# Fitting a nanobody to a Porphyromonas DUF4348 protein

A tyrosine on a strand of the target marks this site, forming a hydrophobic patch with tryptophan, valine and leucine in an otherwise rather acidic surface. The target is a DUF4348 domain-containing protein from Porphyromonas, and the binder is a 122-residue nanobody.

Target sequence: MRHFLFFGLFLSILFAACNKNNVEEFDLFMKQFNEDLSFQKSRVIFPLKYEGYDIETDSLMLQEIPEEEWEEVDLSWDPSYKTRETDAYDREIIERKDTTIVHFQGVNNGINLEAVFVCKEGKWFLLHLSDRSM

Starting nanobody: QVQLVESGGGSVQAGGSLRLSCAASGSGADNYPFGWYRQAPGKQRELVAAISLKQSSYYADFVKGRFTISRDNAKNTVYLQMNSLKPEDTAVYYCKASDGSKFVSLGSYHYWGQGTQVTVSS

This is the structural model for those sequences.
């Protein structure tokens, strides 16, 4: 009885954590995230923390975007994006324990966007966007 | 919609100067950040300079103090003063405006001019 209770507690702690063995594949998630607006909205943590250039203040502003103000984003990338003639950018993916960071860096241009995704119960959610492009 | 028309390009000898203009028109034209880009044959289009509504400016490293971006908000016109021109500055120069109503960096609401040729001979 006691040994099963301790074993159950360890299993519960393991189940609470996201890891590569119990989480949806990030590339497949991103494909659906970019292709389906309804799915995209269901995978954003609202209010979304957003850092971006604000025209009215002429400065980078931290703000929170509520669900009713959400506008579709496109975070798609393939190797042709690095070599195309205009608005070329590279992508870096940084995997951490419970987060995946996607960074887009312009090729000789001012593009600089970062998206932070968190894993919750085996599913990826957008937590933070930062657009420092110039 | 915003329309951009570049002018002021031409041919100069190395060491010379040119002043490019980008006239913006259309709904909301007074509310955009602007950038000058250039593209040489067979190369990717690259940022030269950008300017905010309040005159904050950015320059690519290769500019090295030779170019100055400015804007006249009353005329909705952005300028690029190019001094000490070099043959490697030869390119088509483009004006770009970015609509701040969407995520700017990923290009959903960008407006490009048709470009103006700059040729710098040795």
């Amino acid at each position: 009885m006691r040994h099963f209770l301790f074993f159950g507690l360890f299993l519960s702690i393991l189940f609470a954590a996201c890891n590569k063995n119990n989480v949806e594949e990030f590339d497949l998630f991103m494909k659906q995230f970019n292709e389906d607006l309804s799915f995209q909205k269901s995978r954003v943590i609202f209010p979304l923390k957003y850092e971006g250039y604000d025209i009215e203040t002429d400065s980078l502003m931290l703000q929170e975007i509520p669900e009713e103000e959400w506008e579709e984003v496109d975070l798609s990338w393939d190797p042709s994006y690095k070599t195309r003639e205009t608005d070329a950018y590279d992508r870096e993916i940084i995997e951490r324990k419970d987060t995946t960071i996607v960074h887009f860096q312009g090729v000789n241009n001012g593009i600089n966007l970062e998206a932070v995704f968190v894993c919750k119960e085996g599913k990826w959610f957008l937590l933070h966007l930062s657009d420092r492009s110039m | 919609q915003v329309q951009l028309v570049e002018s002021g390009g031409g041919s100069v000898q190395a060491g010379g100067s040119l002043r490019l203009s980008c006239a913006a028109s259309g709904s909301g034209a007074d509310n955009y950040p602007f950038g000058w880009y250039r593209q040489a044959p067979g190369k990717q289009r690259e940022l030269v300079a950008a300017i905010s509504l309040k005159q904050s400016s950015y320059y690519a490293d290769f500019v090295k103090g030779r170019f100055t971006i400015s804007r006249d908000n009353a005329k909705n016109t952005v300028y690029l003063q190019m001094n000490s021109l070099k043959p490697e500055d030869t390119a088509v120069y483009y004006c770009k405006a970015s609509d701040g109503s969407k995520f700017v960096s990923l290009g959903s609401y960008h407006y490009w001019g048709q470009g103006t040729q700059v040729t710098v001979s040795s």

All structures and binding effects here are computed, not measured. Numbering runs sequentially along each chain, without an antibody scheme.

Initially, the binder's framework residues 44–47 lie against target loops around E85 and N108, CDR2 meets target I55 and D58, and CDR3 sets F103 against that tyrosine, target Y50. Each mutant is made from the incumbent, the best design so far, and its edits carry forward only if it takes over.

## The serines of CDR3 and CDR2

S105P: a worse binder, by prediction. In CDR3, S105 hydrogen-bonds to target D131 and S133, whereas proline only grazes target D74. Proline has neither a hydroxyl nor a backbone NH, which probably matters in this pose. CDR2 also loses contacts with target D58.

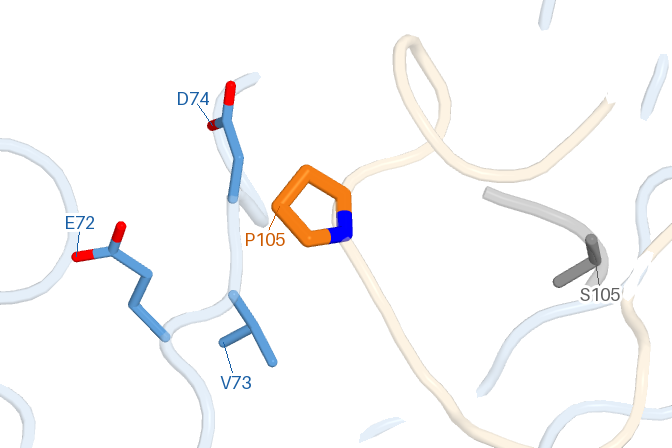
Binder edit S105P near target E72, V73 and D74, with the old side chain gray, the new one orange and target residues blue. Each close-up shows one of several predicted models, with close polar atoms joined by dashes; the text follows the consensus of the predictions, so the two can differ.

If you make S52N in this binder, predicted binding goes down sharply. The CDR2 serine hydrogen-bonds to target D58, and with asparagine the complex cannot be modelled reliably. The larger amide may fit poorly in the starting arrangement, but there are no contacts to confirm that.

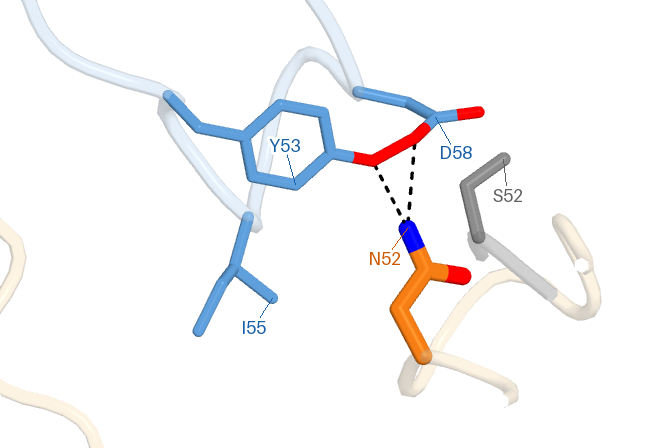
Binder edit S52N beside target Y53, I55 and D58.

The binder bearing N31D, L53T, S101P and S105R is expected to stick far worse than the incumbent. The original L53 rests on target I55 and S105 bonds to target D131 and S133, while N31 and S101 make only glancing contact. No dependable pose emerges, and the blame cannot be divided.

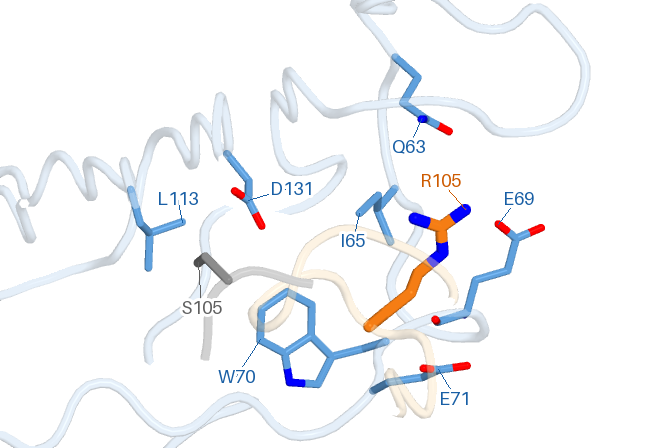
Binder edit S105R with target E69, W70, E71 and D131.

## CDR3 and the acidic rim

With K102R, V104K and L106K, the modelled complex seems much more tightly bound, and this mutant becomes the incumbent. The pose shifts: binder residue 102 trades a salt bridge with target E71 for one with target D131, and K104 takes over the bridge to E71. K106 gives up leucine's contacts with target Y89 and L113, S105 loses its hydrogen bonds, and F103 gains a backbone bond to target D74. Extra positive charge plausibly suits this acidic surface, though no edit is isolated.

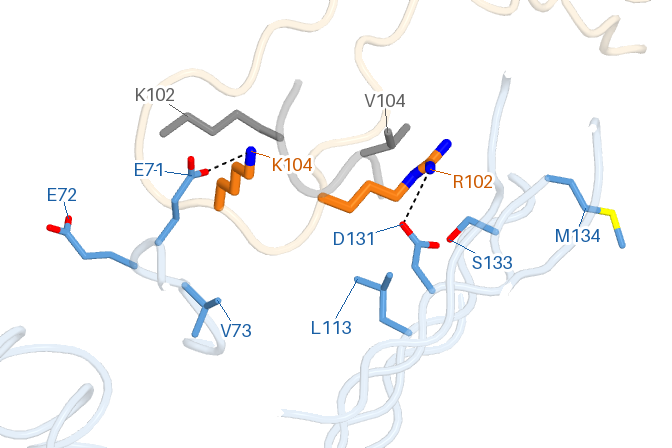
Binder edits K102R and V104K among target E71, L113, D131 and S133.

For the S52T, Y58I and F103V variant, computed affinity declines. In CDR2, T52 still bonds to target D58 and I58 still meets target M134. The bigger change is in CDR3, where F103 spans a pocket including target Y50, V73, L75, L113 and L129, but valine reaches only L113. An underfilled pocket is a reasonable suspect, although binder K104 also loses its salt bridge.

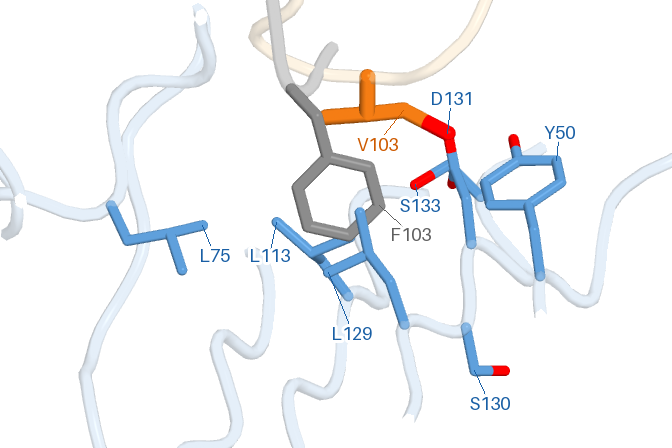
Binder edit F103V with target Y50, L75, L113 and L129.

S52N, L53S and K104F: a much worse binder in the prediction. The pose moves, and the binder's new F104 occupies the pocket around target V73 and L129 at the expense of lysine's bridge to target E71. In CDR2, N52 lies against target E56 instead of bonding to D58, and S53 lets go of target I55. Filling the pocket apparently cannot offset these losses.

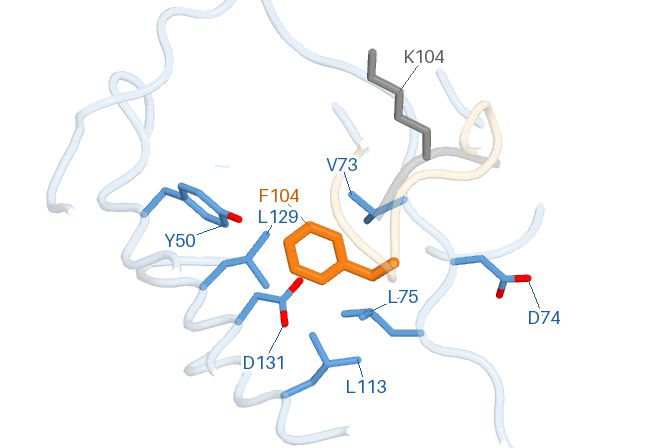
Binder edit K104F among target Y50, V73, D74 and L129.

## CDR1 and the target's C-terminus

If you make P33R, predicted binding goes up, and the arginine carries forward. In the incumbent, this CDR1 proline has no lasting contact; arginine brushes target Y53 and M134, while binder S105 gains a backbone bond to target E72. Such light touches hardly explain the gain, but attraction to a negatively charged target might.

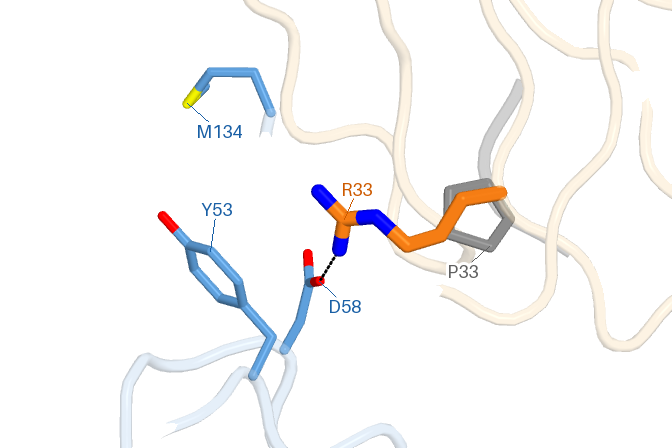
Binder edit P33R near target Y53, D58 and M134.

## CDR3 along the hydrophobic pocket

The binder bearing S56N, Y58V, R102S and F103H is predicted to stick about as well as the incumbent, which stays. N56 keeps the hydrogen bond to target D58, and V58 the contact with target M134. S102 exchanges arginine's contact with target L113 for hydrogen bonds to target D131 and S133. H103 retains much of the pocket and also bonds to target D131, suggesting that a polar ring can serve here in this company.

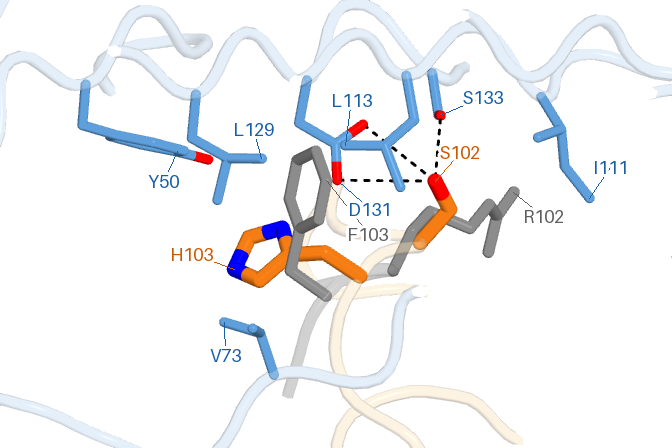
Binder edits F103H and R102S with target Y50, L113, D131 and S133.

With S105P, K106F and S108R, the modelled complex seems about as tightly bound, so nothing is kept. P105 loses serine's backbone bond to target E72, and binder position 108 remains out of contact. In a shifted pose, F106 reaches target L75 and L113, where lysine had no partner, while binder F103 leaves target D74 and L75 for I65 and E71. Gains and losses may simply cancel.

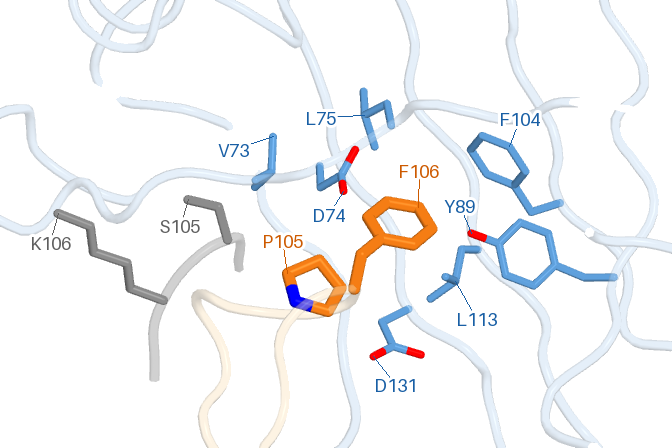
Binder edits S105P and K106F near target V73, L75, L113 and D131.

For the S52N, G100M, K106F and G107N variant, predicted affinity improves, giving a new incumbent. As the pose shifts, largely idle CDR3 positions engage. M100 lies on target Y53 and I55, N107 bonds to the backbone of target E72 and D74, and F106 takes over both the pocket around target V73, L75 and L113 and the backbone bond to D74. Binder F103 moves toward target L48 and I65.

N52 touches target D58 without serine's hydrogen bond. The edit that was so damaging alone is thus tolerated in this setting, which does not show that it helps.

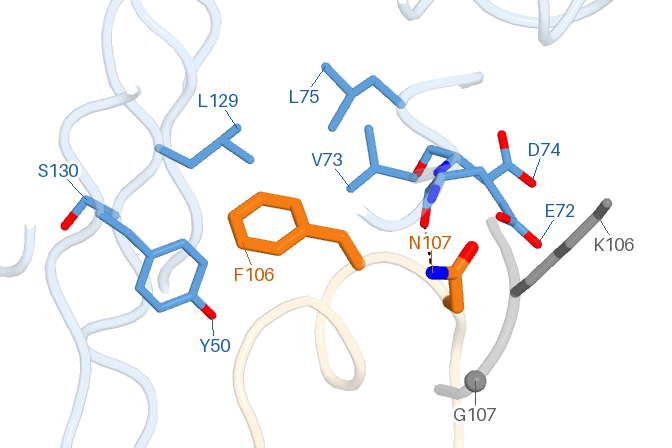
Binder edits K106F and G107N along target E72, V73, D74 and L75.

## CDR1, CDR2 and the surface around target D58

N31W, R33Y, L53H and Y58I: a far worse binder, as computed. In the incumbent, R33 bonds to the backbone of target S133 and joins Y58 against target M134, while L53 and, faintly, N31 touch target I55. The mutant has no trustworthy placement. Added bulk and lost positive charge are both possible causes.

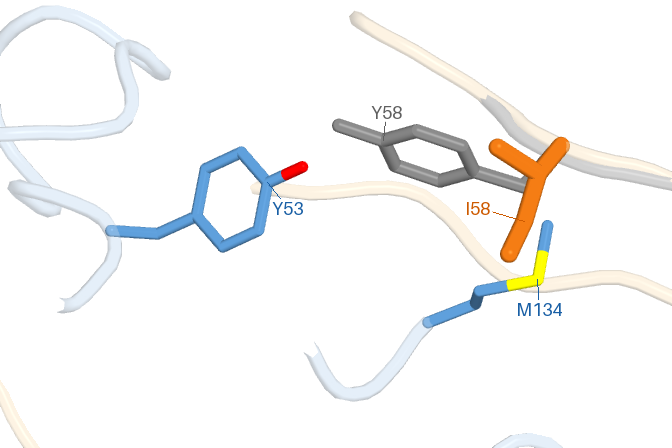
Binder edit Y58I beside target Y53 and M134.

If you make K54T, S56Y and N107Q, expected binding goes down. Binder K54 and S56 hydrogen-bond to target D58, whereas threonine only skims it and tyrosine merely leans on it. In CDR3, the longer Q107 keeps the bond to target E72 but loses the one to D74. The thinner hydrogen bonding at either site could be responsible.

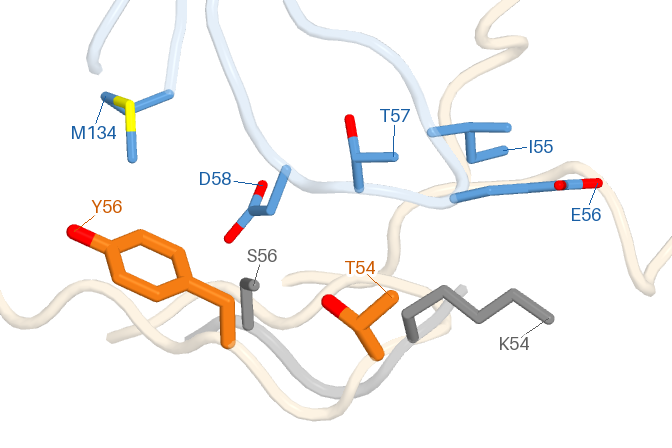
Binder edits K54T and S56Y near target I55, E56 and D58.

The binder bearing K54H, S56V, S101I and F106P is predicted to stick far worse than the incumbent. H54 and V56 forfeit hydrogen bonds to target D58, and I101 loses serine's faint touch on target I55. P106, which lacks a backbone NH, drops the bond to target D74 and sits by target Y89, I111 and L113. Binder F103 slides back toward target L75, so both CDR2 and CDR3 are disturbed.

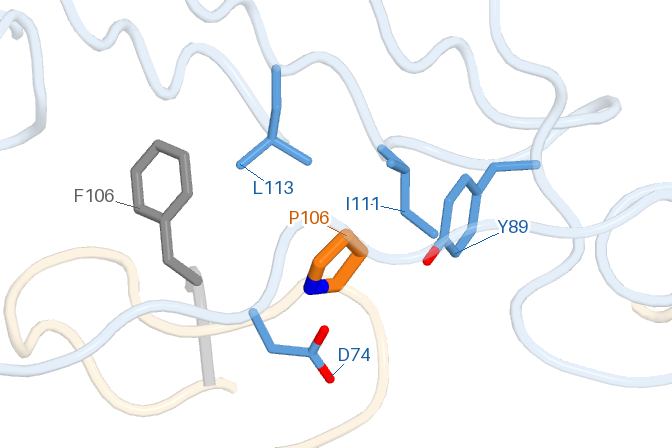
Binder edit F106P with target D74, Y89, I111 and L113.

With N31E, N52D and S105N, the modelled complex seems more loosely bound. Binder position 31 grazes target I55 either way. D52 touches target Y53 but puts a carboxylate near target D58, and binder S56 loses its backbone bond there. Repulsion is a likely contributor, though N105 also gives up serine's bond to target D131.

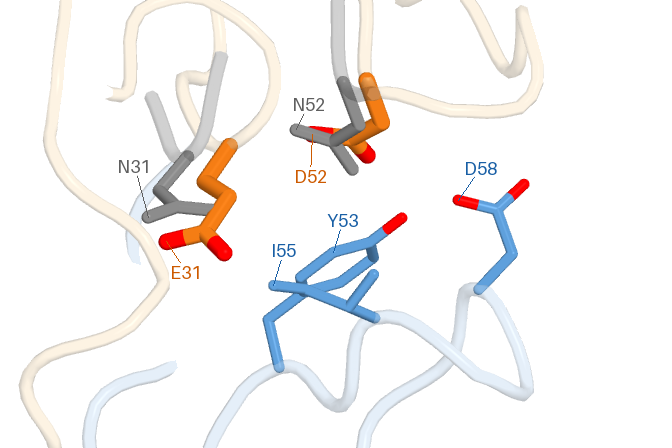
Binder edits N52D and N31E beside target Y53, I55 and D58.

For the R33E variant, computed affinity declines steeply. Arginine contacts target S133 and M134, while glutamate yields no convincing complex. Alongside P33R, this single edit suggests that charge matters here, with the acidic target welcoming a cation and repelling an anion.

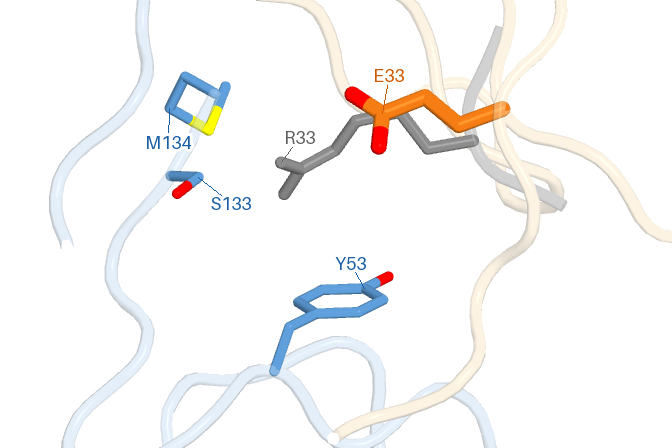
Binder edit R33E near target Y53, S133 and M134.

## The middle of CDR3

F103M: essentially no change in predicted binding, and phenylalanine stays. Methionine keeps the backbone-mediated bond to target Y50 and still covers target Y50, I65, W70 and E71, though it no longer reaches L48, V73 or L129. A large, flexible hydrophobe seems sufficient in this pose.

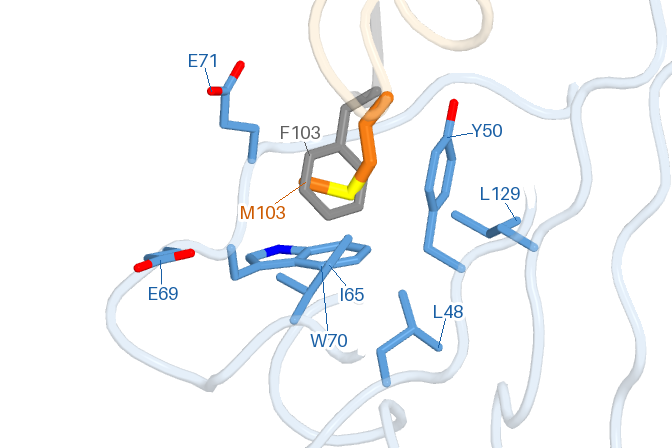
Binder edit F103M among target Y50, I65, W70 and E71.

If you make Y58S, R102L and K104D, predicted binding goes down a long way. L102 preserves contact with target Y50 and I65 but loses arginine's salt bridge to target E69. D104 loses lysine's bridge to target E71, and S58 scarcely reaches target M134. Stripping positive charge from this acidic rim is the likeliest explanation, though the CDR2 edit may contribute.

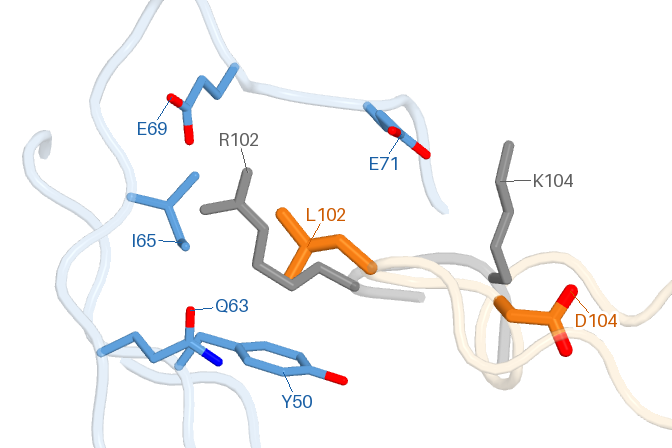
Binder edits R102L and K104D with target Y50, I65, E69 and E71.

The binder bearing F106I is expected to stick about as well as the incumbent, which remains in place. Isoleucine gives up the pocket and the backbone bond to target D74, settling on target Y89, F104 and I111. New hydrogen bonds from binder S105 to target D74 and binder N107 to target R84 may compensate.

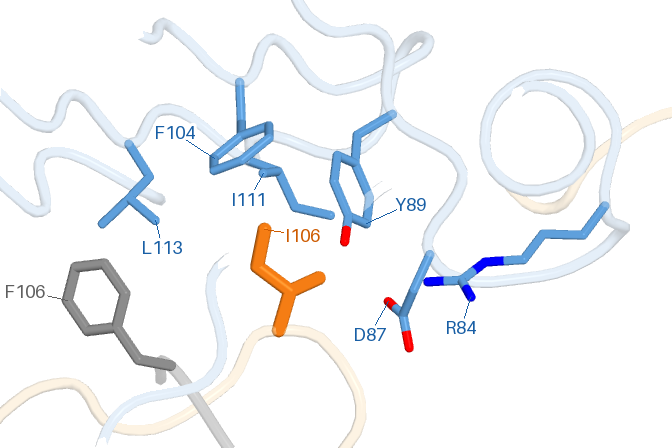
Binder edit F106I near target Y89, F104 and I111.

## The whole interface

The best design is the one formed by adding S52N, G100M, K106F and G107N. It differs from the start by P33R, S52N, G100M, K102R, V104K, L106F and G107N, and is predicted to bind far better, with a confidently modelled interface.

Final nanobody: QVQLVESGGGSVQAGGSLRLSCAASGSGADNYRFGWYRQAPGKQRELVAAINLKQSSYYADFVKGRFTISRDNAKNTVYLQMNSLKPEDTAVYYCKASDMSRFKSFNSYHYWGQGTQVTVSS

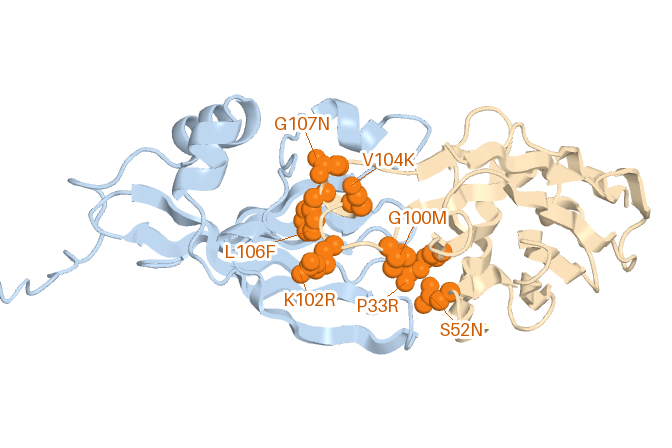
The final complex, with the target pale blue, the binder pale orange and side chains that differ from the start as orange spheres.

The predictions favor a hydrophobic CDR3 center accompanied by positive charge. The clearest evidence on charge is for arginine at binder position 33. Binder R102 and K104 bridge to target E69 and E71, though their support comes from combined edits. Binder positions 103 and 106 suit sizable hydrophobes, with methionine and isoleucine, respectively, each matching phenylalanine. M100 extends the nonpolar contact, and N107 holds the target's backbone.

In CDR2, the favored arrangement keeps hydrogen bonds from residues 54–56 to target D58, with L53 on target I55 and Y58 on target M134. Framework residues 44–47 also carry the interface but are never varied. The predictions argue against acidic residues at binder position 33 and, less directly, at 52 and 104. Valine at 103 and proline at 106 are also suspect, although each appears only alongside other edits.